The binder covers a largely helical surface of a bAvd-like domain-containing protein, where a patch of leucines, valine and tyrosines is bordered by charged side chains, most of them acidic.

The target sequence is: MAIYDTLPVYKVSYDFLLDLFKFTKNFDREYKYTLGEDLKKETTALIANIYRANSSQFKKELLQSARENLEVVRLYLRLVKDLKQISLDKFITLNEQIESISKQLFAWQKASV

The starting design, a 68-residue minibinder, is: DDKGAERVKRARRKQGLRRLLRALKKMMRFIKKLAKNASARSKRRLKQIYRRLKRYAKRARRKLRALD

All structures here are computed, as is every verdict on whether a change strengthens, weakens or preserves binding; nothing is measured.

The binder presents two helices. The first runs past the target's Tyr31, Leu75, Leu79 and Leu83, while the second lays Ile49 and Tyr56 against the target and forms salt bridges with acids including its Asp38, Glu42 and Glu68. Each variant is built on, and compared with, the best design so far.

With Leu20 to Asp and Ser42 to Arg installed, the binder is predicted to bind better. Asp20, on the first helix, keeps the leucine's packing against the target's Tyr31 and Leu83 and adds a hydrogen bond to Tyr31. Arg42, on the second, only grazes the target's Glu71, much as the serine grazed Glu68. The binder's Leu24 and Leu53 also come to rest on the target's Leu79, although Lys26 loses its salt bridge to the target's Asp82. The credit cannot be divided, and both replacements are carried forward.

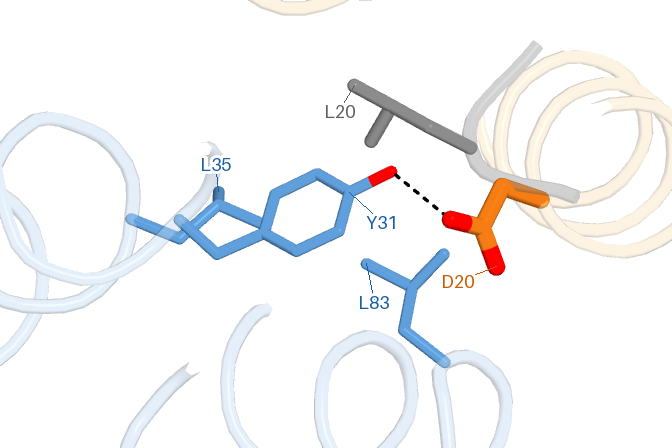
Leu20 to Asp beside the target's Tyr31, Leu35 and Leu83, with the old side chain gray, the new one orange and target residues blue. Dashes in these pictures mark polar contacts in a single prediction; some don't hold up in repeat predictions, and the text doesn't count them.

With Asp20 to Gly, the binder is expected to bind about as tightly. Glycine gives up the hydrogen bond and hardly reaches the target's Tyr31 or Leu83, which suggests these contacts are dispensable. Asp20 stays.

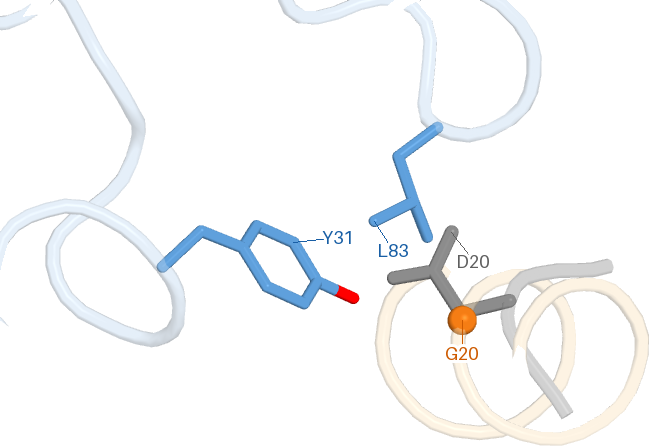
Asp20 to Gly near the target's Tyr31 and Leu83.

The Lys26 to Arg variant shows essentially unchanged binding in the model. The lysine, on the first helix, sits near the like charge of the target's Arg78, while the arginine merely brushes its Asp82. Neither makes a firm pairing, and the lysine remains.

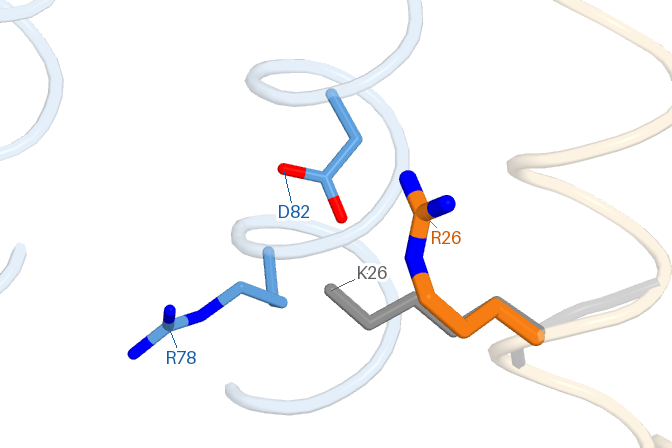
Lys26 to Arg with the target's Arg78 and Asp82.

Combining Asp20 to Ser with Ala23 to Ile brings a large loss of predicted affinity. No reliable pose emerges, so there are no new contacts to read. Ala23 lies against the target's Asp82 and Leu83, where a branched side chain may not fit, but the serine could also contribute.

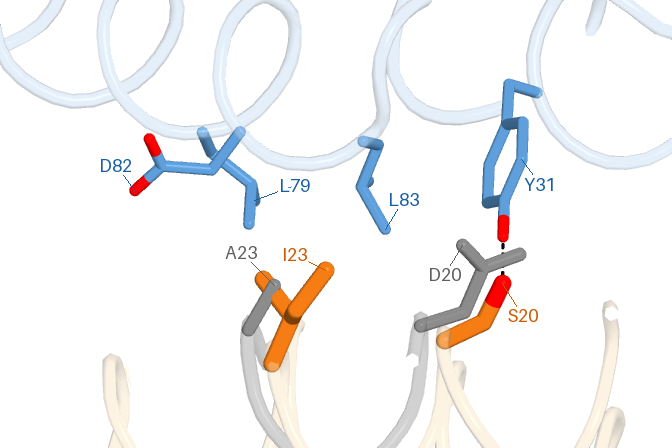
Asp20 to Ser and Ala23 to Ile with the target's Tyr31, Leu79, Asp82 and Leu83.

Ile31 to Tyr appears highly unfavorable to computed binding. The binder's Ile31 makes only glancing contact with the target's Leu75, yet the tyrosine variant cannot be placed with confidence. Perhaps the ring crowds the interface or disturbs the packing between the binder's helices.

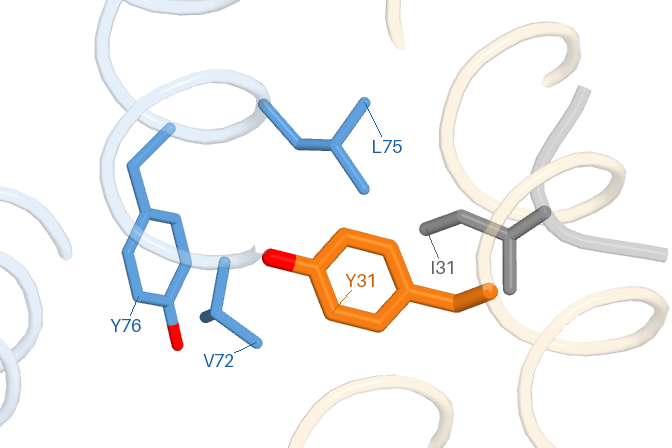
Ile31 to Tyr near the target's Val72, Leu75 and Tyr76.

Asp20 to Asn makes for an inferior binder in the prediction. Asparagine preserves both the hydrogen bond to the target's Tyr31 and the packing on Tyr31 and Leu83, so the contacts do not explain the drop. Losing the negative charge is not a sufficient explanation either, since glycine is tolerated.

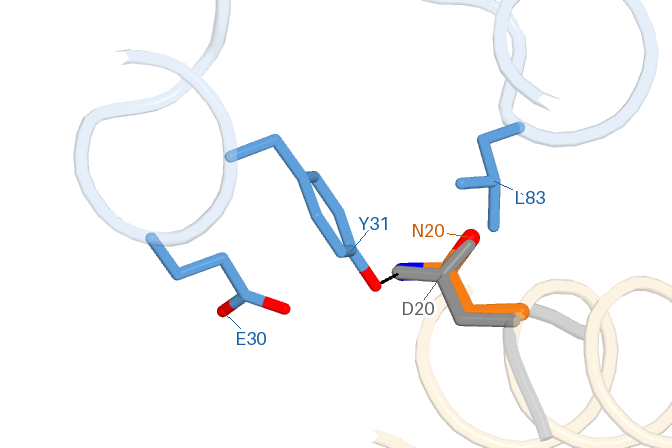
Asp20 to Asn with the target's Glu30, Tyr31 and Leu83.

With Leu53 to Lys and Tyr56 to Trp, the binder is expected to bind far less tightly, and its pose becomes uncertain. On the second helix, Leu53 ordinarily meets the target's Leu79, while Tyr56 lies on its Thr34 and Leu35 and hydrogen-bonds to Asp38. A charge against the greasy patch or a larger ring lacking the hydroxyl could each be responsible.

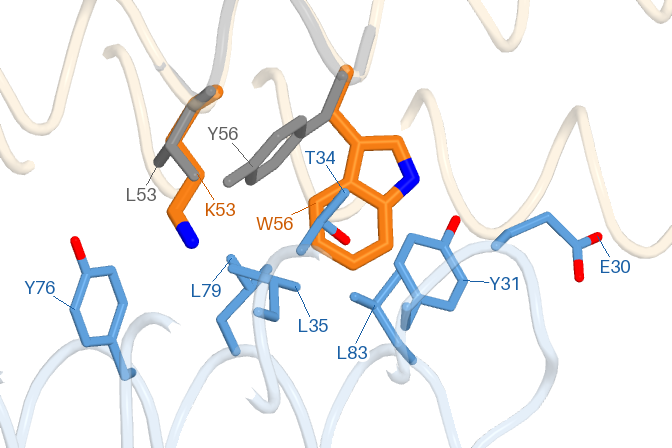
Leu53 to Lys and Tyr56 to Trp, laid onto the earlier design's pose, with target residues including Thr34, Leu35 and Leu79.

The Met27 to Leu variant shows poorer predicted binding. From the first helix, methionine spans the target's Leu75, Arg78 and Leu79, whereas leucine reaches only the leucines. Across the interface, the binder's Leu53 loses the target's Leu79, and Tyr56 loses its Leu35. The longer, flexible chain probably fills this space in a way that helps both helices seat.

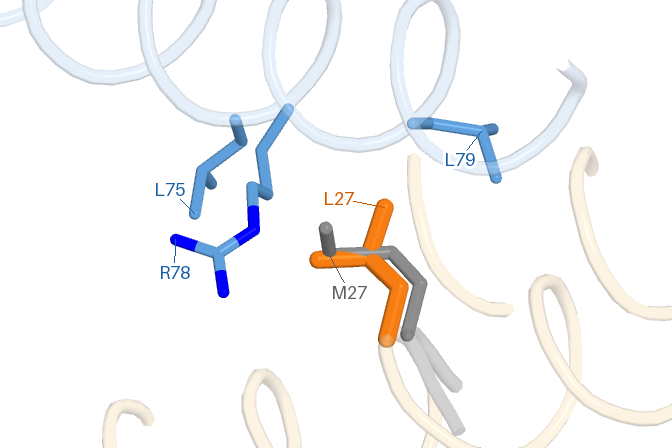
Met27 to Leu against the target's Leu75, Arg78 and Leu79.

Pairing Asp20 to Thr with Phe30 to Val causes a steep fall in predicted affinity, leaving no trustworthy pose. The binder's Phe30 normally covers the target's Leu75, and valine may be too short to do so. Both new residues are also beta-branched, which helices tend to disfavor, and their effects cannot be separated.

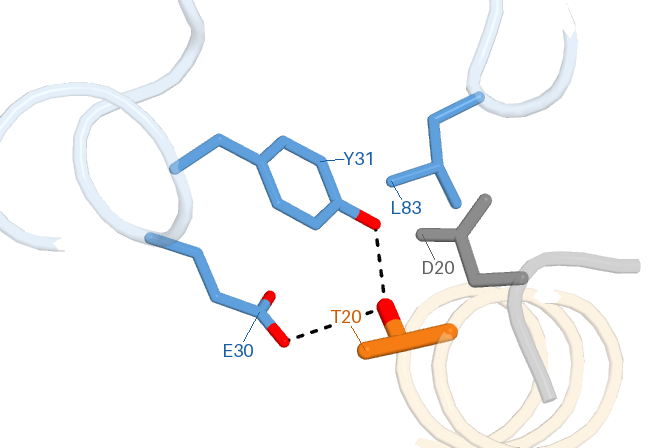
Asp20 to Thr near the target's Glu30, Tyr31 and Leu83.

Tyr56 to His seems inconsequential for modelled binding. Histidine stays on the target's Thr34, trades Leu35 for Tyr31, and hydrogen-bonds to Thr34 instead of Asp38. A smaller polar ring can apparently serve here, though with no advantage, so Tyr56 is retained.

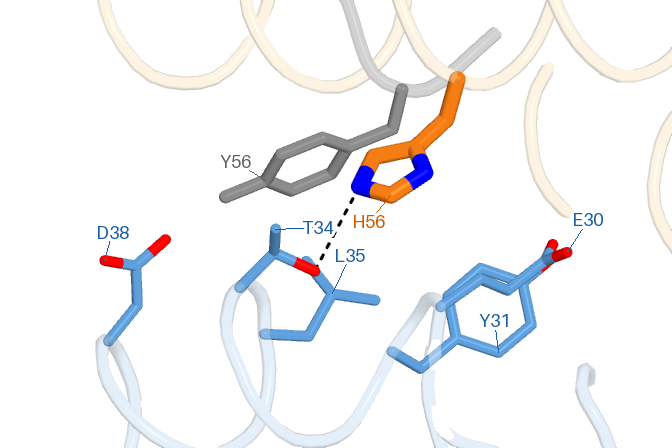
Tyr56 to His among the target's Glu30, Tyr31, Thr34, Leu35 and Asp38.

With Arg19 to His and Arg52 to Asn installed, the design is predicted to be a weaker binder. His19, on the first helix, keeps the arginine's contact with the target's Lys84 and adds a hydrogen bond to the backbone of Asp82. On the second helix, Arg52 forms a salt bridge with the target's Asp38 and a hydrogen bond with Tyr76, but Asn52 scarcely reaches either. Those losses may matter, though this pair cannot establish it.

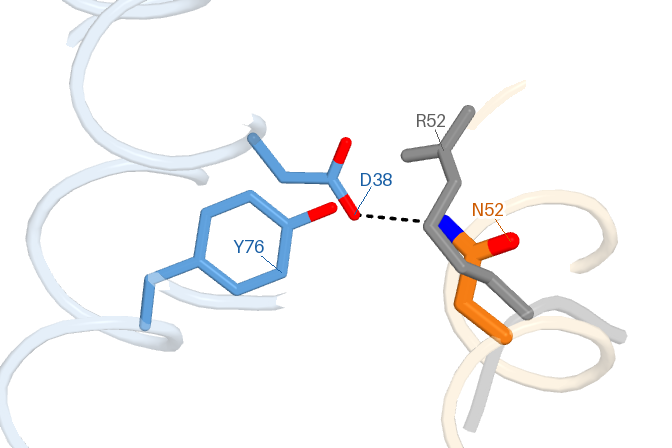
Arg52 to Asn with the target's Asp38 and Tyr76.

With Arg19 to His and Asp20 to Leu, the binder is expected to bind roughly as tightly. His19 again finds the backbone of the target's Asp82, while Leu20 packs on its Tyr31 and Leu83 without a hydrogen bond. The binder's Lys26 regains its salt bridge to the target's Asp82, but Leu24 leaves the target's Leu79. Gains and losses may cancel, and neither replacement is kept.

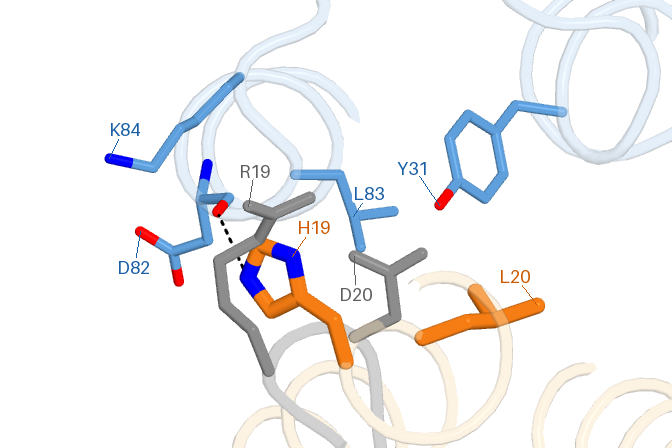
Arg19 to His and Asp20 to Leu with the target's Tyr31, Asp82, Leu83 and Lys84.

The Ile49 to Ala variant shows better computed binding. Isoleucine, on the second helix, rests on the target's Val72 and Tyr76; alanine keeps Tyr76, and the binder's Arg45 takes up the contact with Val72. Less bulk may let the helix settle more comfortably, and alanine is also a good helix former. Ala49 joins the best design so far.

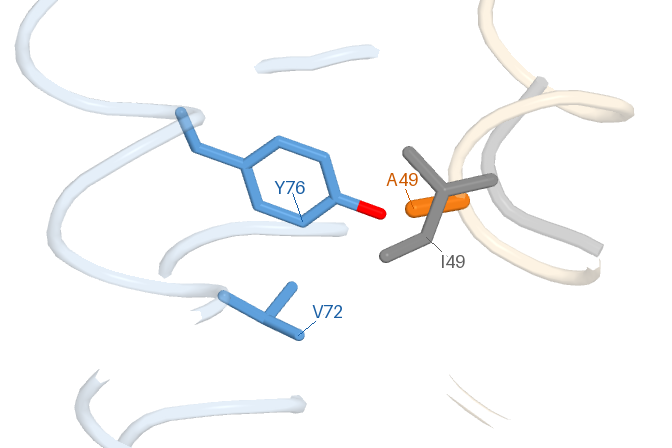
Ile49 to Ala against the target's Val72 and Tyr76.

Ala49 to Pro leaves predicted affinity about level. Proline touches both Val72 and Tyr76 of the target, and the binder's Arg45 leaves Val72 and switches its salt bridge from the target's Glu42 to Glu68. Since proline usually strains a helix, its tolerance suggests that compactness matters more here than helix propensity. Ala49 stays.

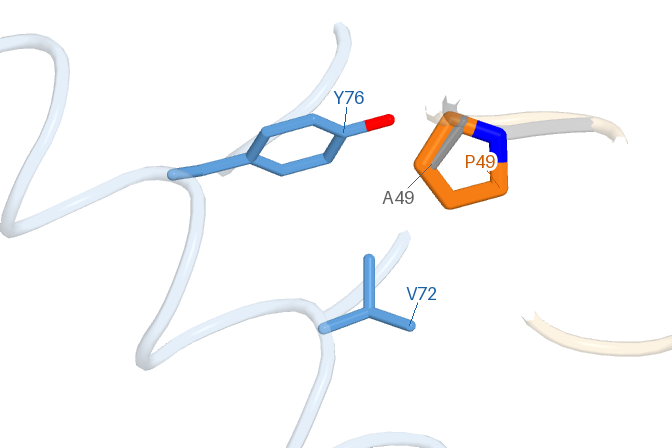
Ala49 to Pro against the target's Val72 and Tyr76.

Arg41 to Ser and Arg52 to Asn together appear favorable to modelled binding. Ser41, early in the second helix, hydrogen-bonds to the target's Glu68 in place of the arginine's salt bridge, and the binder's Arg45 moves from the target's Glu42 and Val72 to pair with Glu68 and pack on Ser65. Asn52 gives up the target's Asp38 but now holds the hydrogen bond to Tyr76, on which the binder's Leu53 also packs. Shorter side chains may allow a closer fit, although neither is tested alone, and Asn52 also appears in the weaker variant with His19. Both are carried forward.

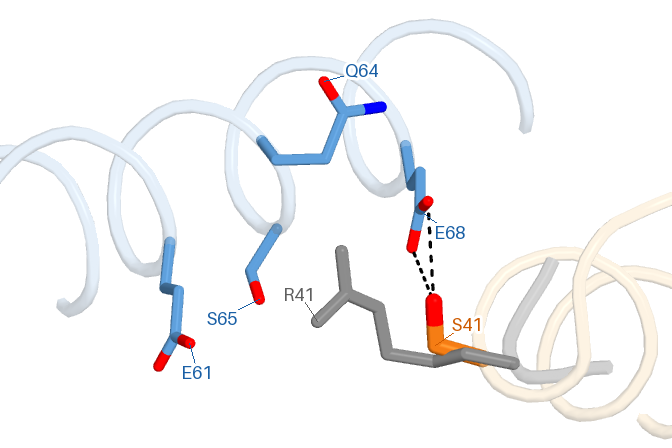
Arg41 to Ser near the target's Glu61, Gln64, Ser65 and Glu68.

With Asp20 to Leu and Ser39 to Thr, the binder comes out inferior in the prediction. Leu20 keeps the packing on the target's Tyr31 and Leu83 but drops the hydrogen bond, while Thr39, in the connecting loop, only skims the target's Glu68, as serine does. The binder's Leu24, Leu53 and Arg55 lose the target's Leu79, Tyr76 and Asp38, respectively. That loosening may explain the result, but it cannot be pinned on leucine, which is tolerated alongside His19.

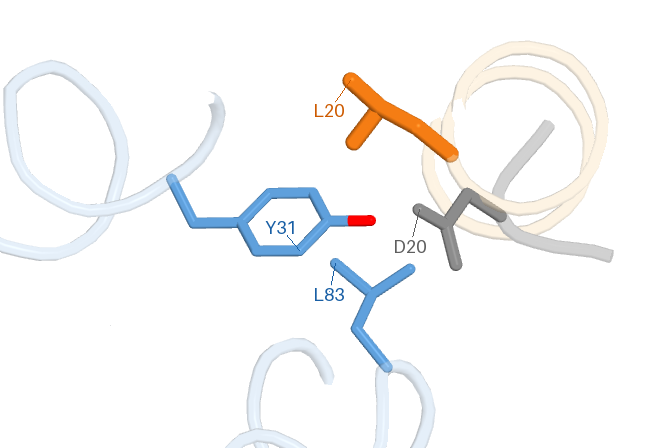
Asp20 to Leu beside the target's Tyr31 and Leu83.

The best design overall therefore carries Leu20 to Asp, Arg41 to Ser, Ser42 to Arg, Ile49 to Ala and Arg52 to Asn. It is predicted to bind far better than the start, with a confidently modelled interface in which Arg42 now forms a salt bridge with the target's Glu71.

Its sequence is: DDKGAERVKRARRKQGLRRDLRALKKMMRFIKKLAKNASASRKRRLKQAYRNLKRYAKRARRKLRALD

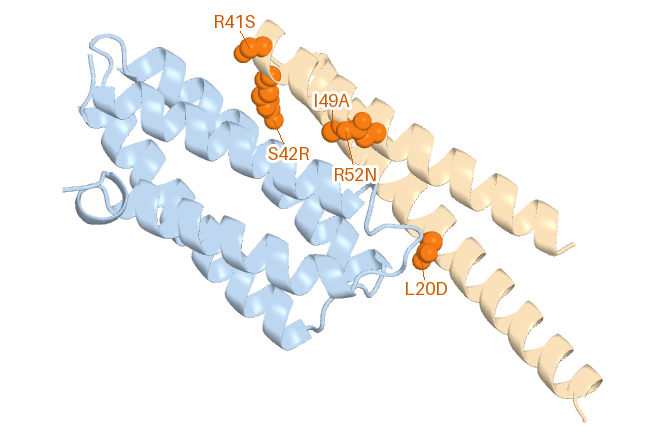
The whole final complex, with the target pale blue, the binder pale orange and the side chains that differ from the start as orange spheres.

What the predictions favor against this target is hydrophobic cover over its Leu75 and Leu79, supplied by the binder's Leu24, Met27, Phe30, Leu34 and Leu53, with methionine preferred to leucine at 27. Facing the target's Tyr76, they favor a compact residue at binder position 49 and a hydrogen-bonding one at 52, where asparagine does well in company with Ser41. Position 56 suits a polar ring, tyrosine or histidine, against the target's Thr34. Aspartate serves at 20, although its hydrogen bond is not essential. Around the edge, the binder's Arg42, Arg45, Arg55 and Lys63 meet the target's Glu71, Glu68, Asp38 and Glu30, respectively, yet not every salt bridge needs preserving. The predictions argue against tyrosine at binder position 31 and asparagine at 20, and against the pairs Ser20 with Ile23, Thr20 with Val30, and Lys53 with Trp56, in which the individual culprits remain unresolved.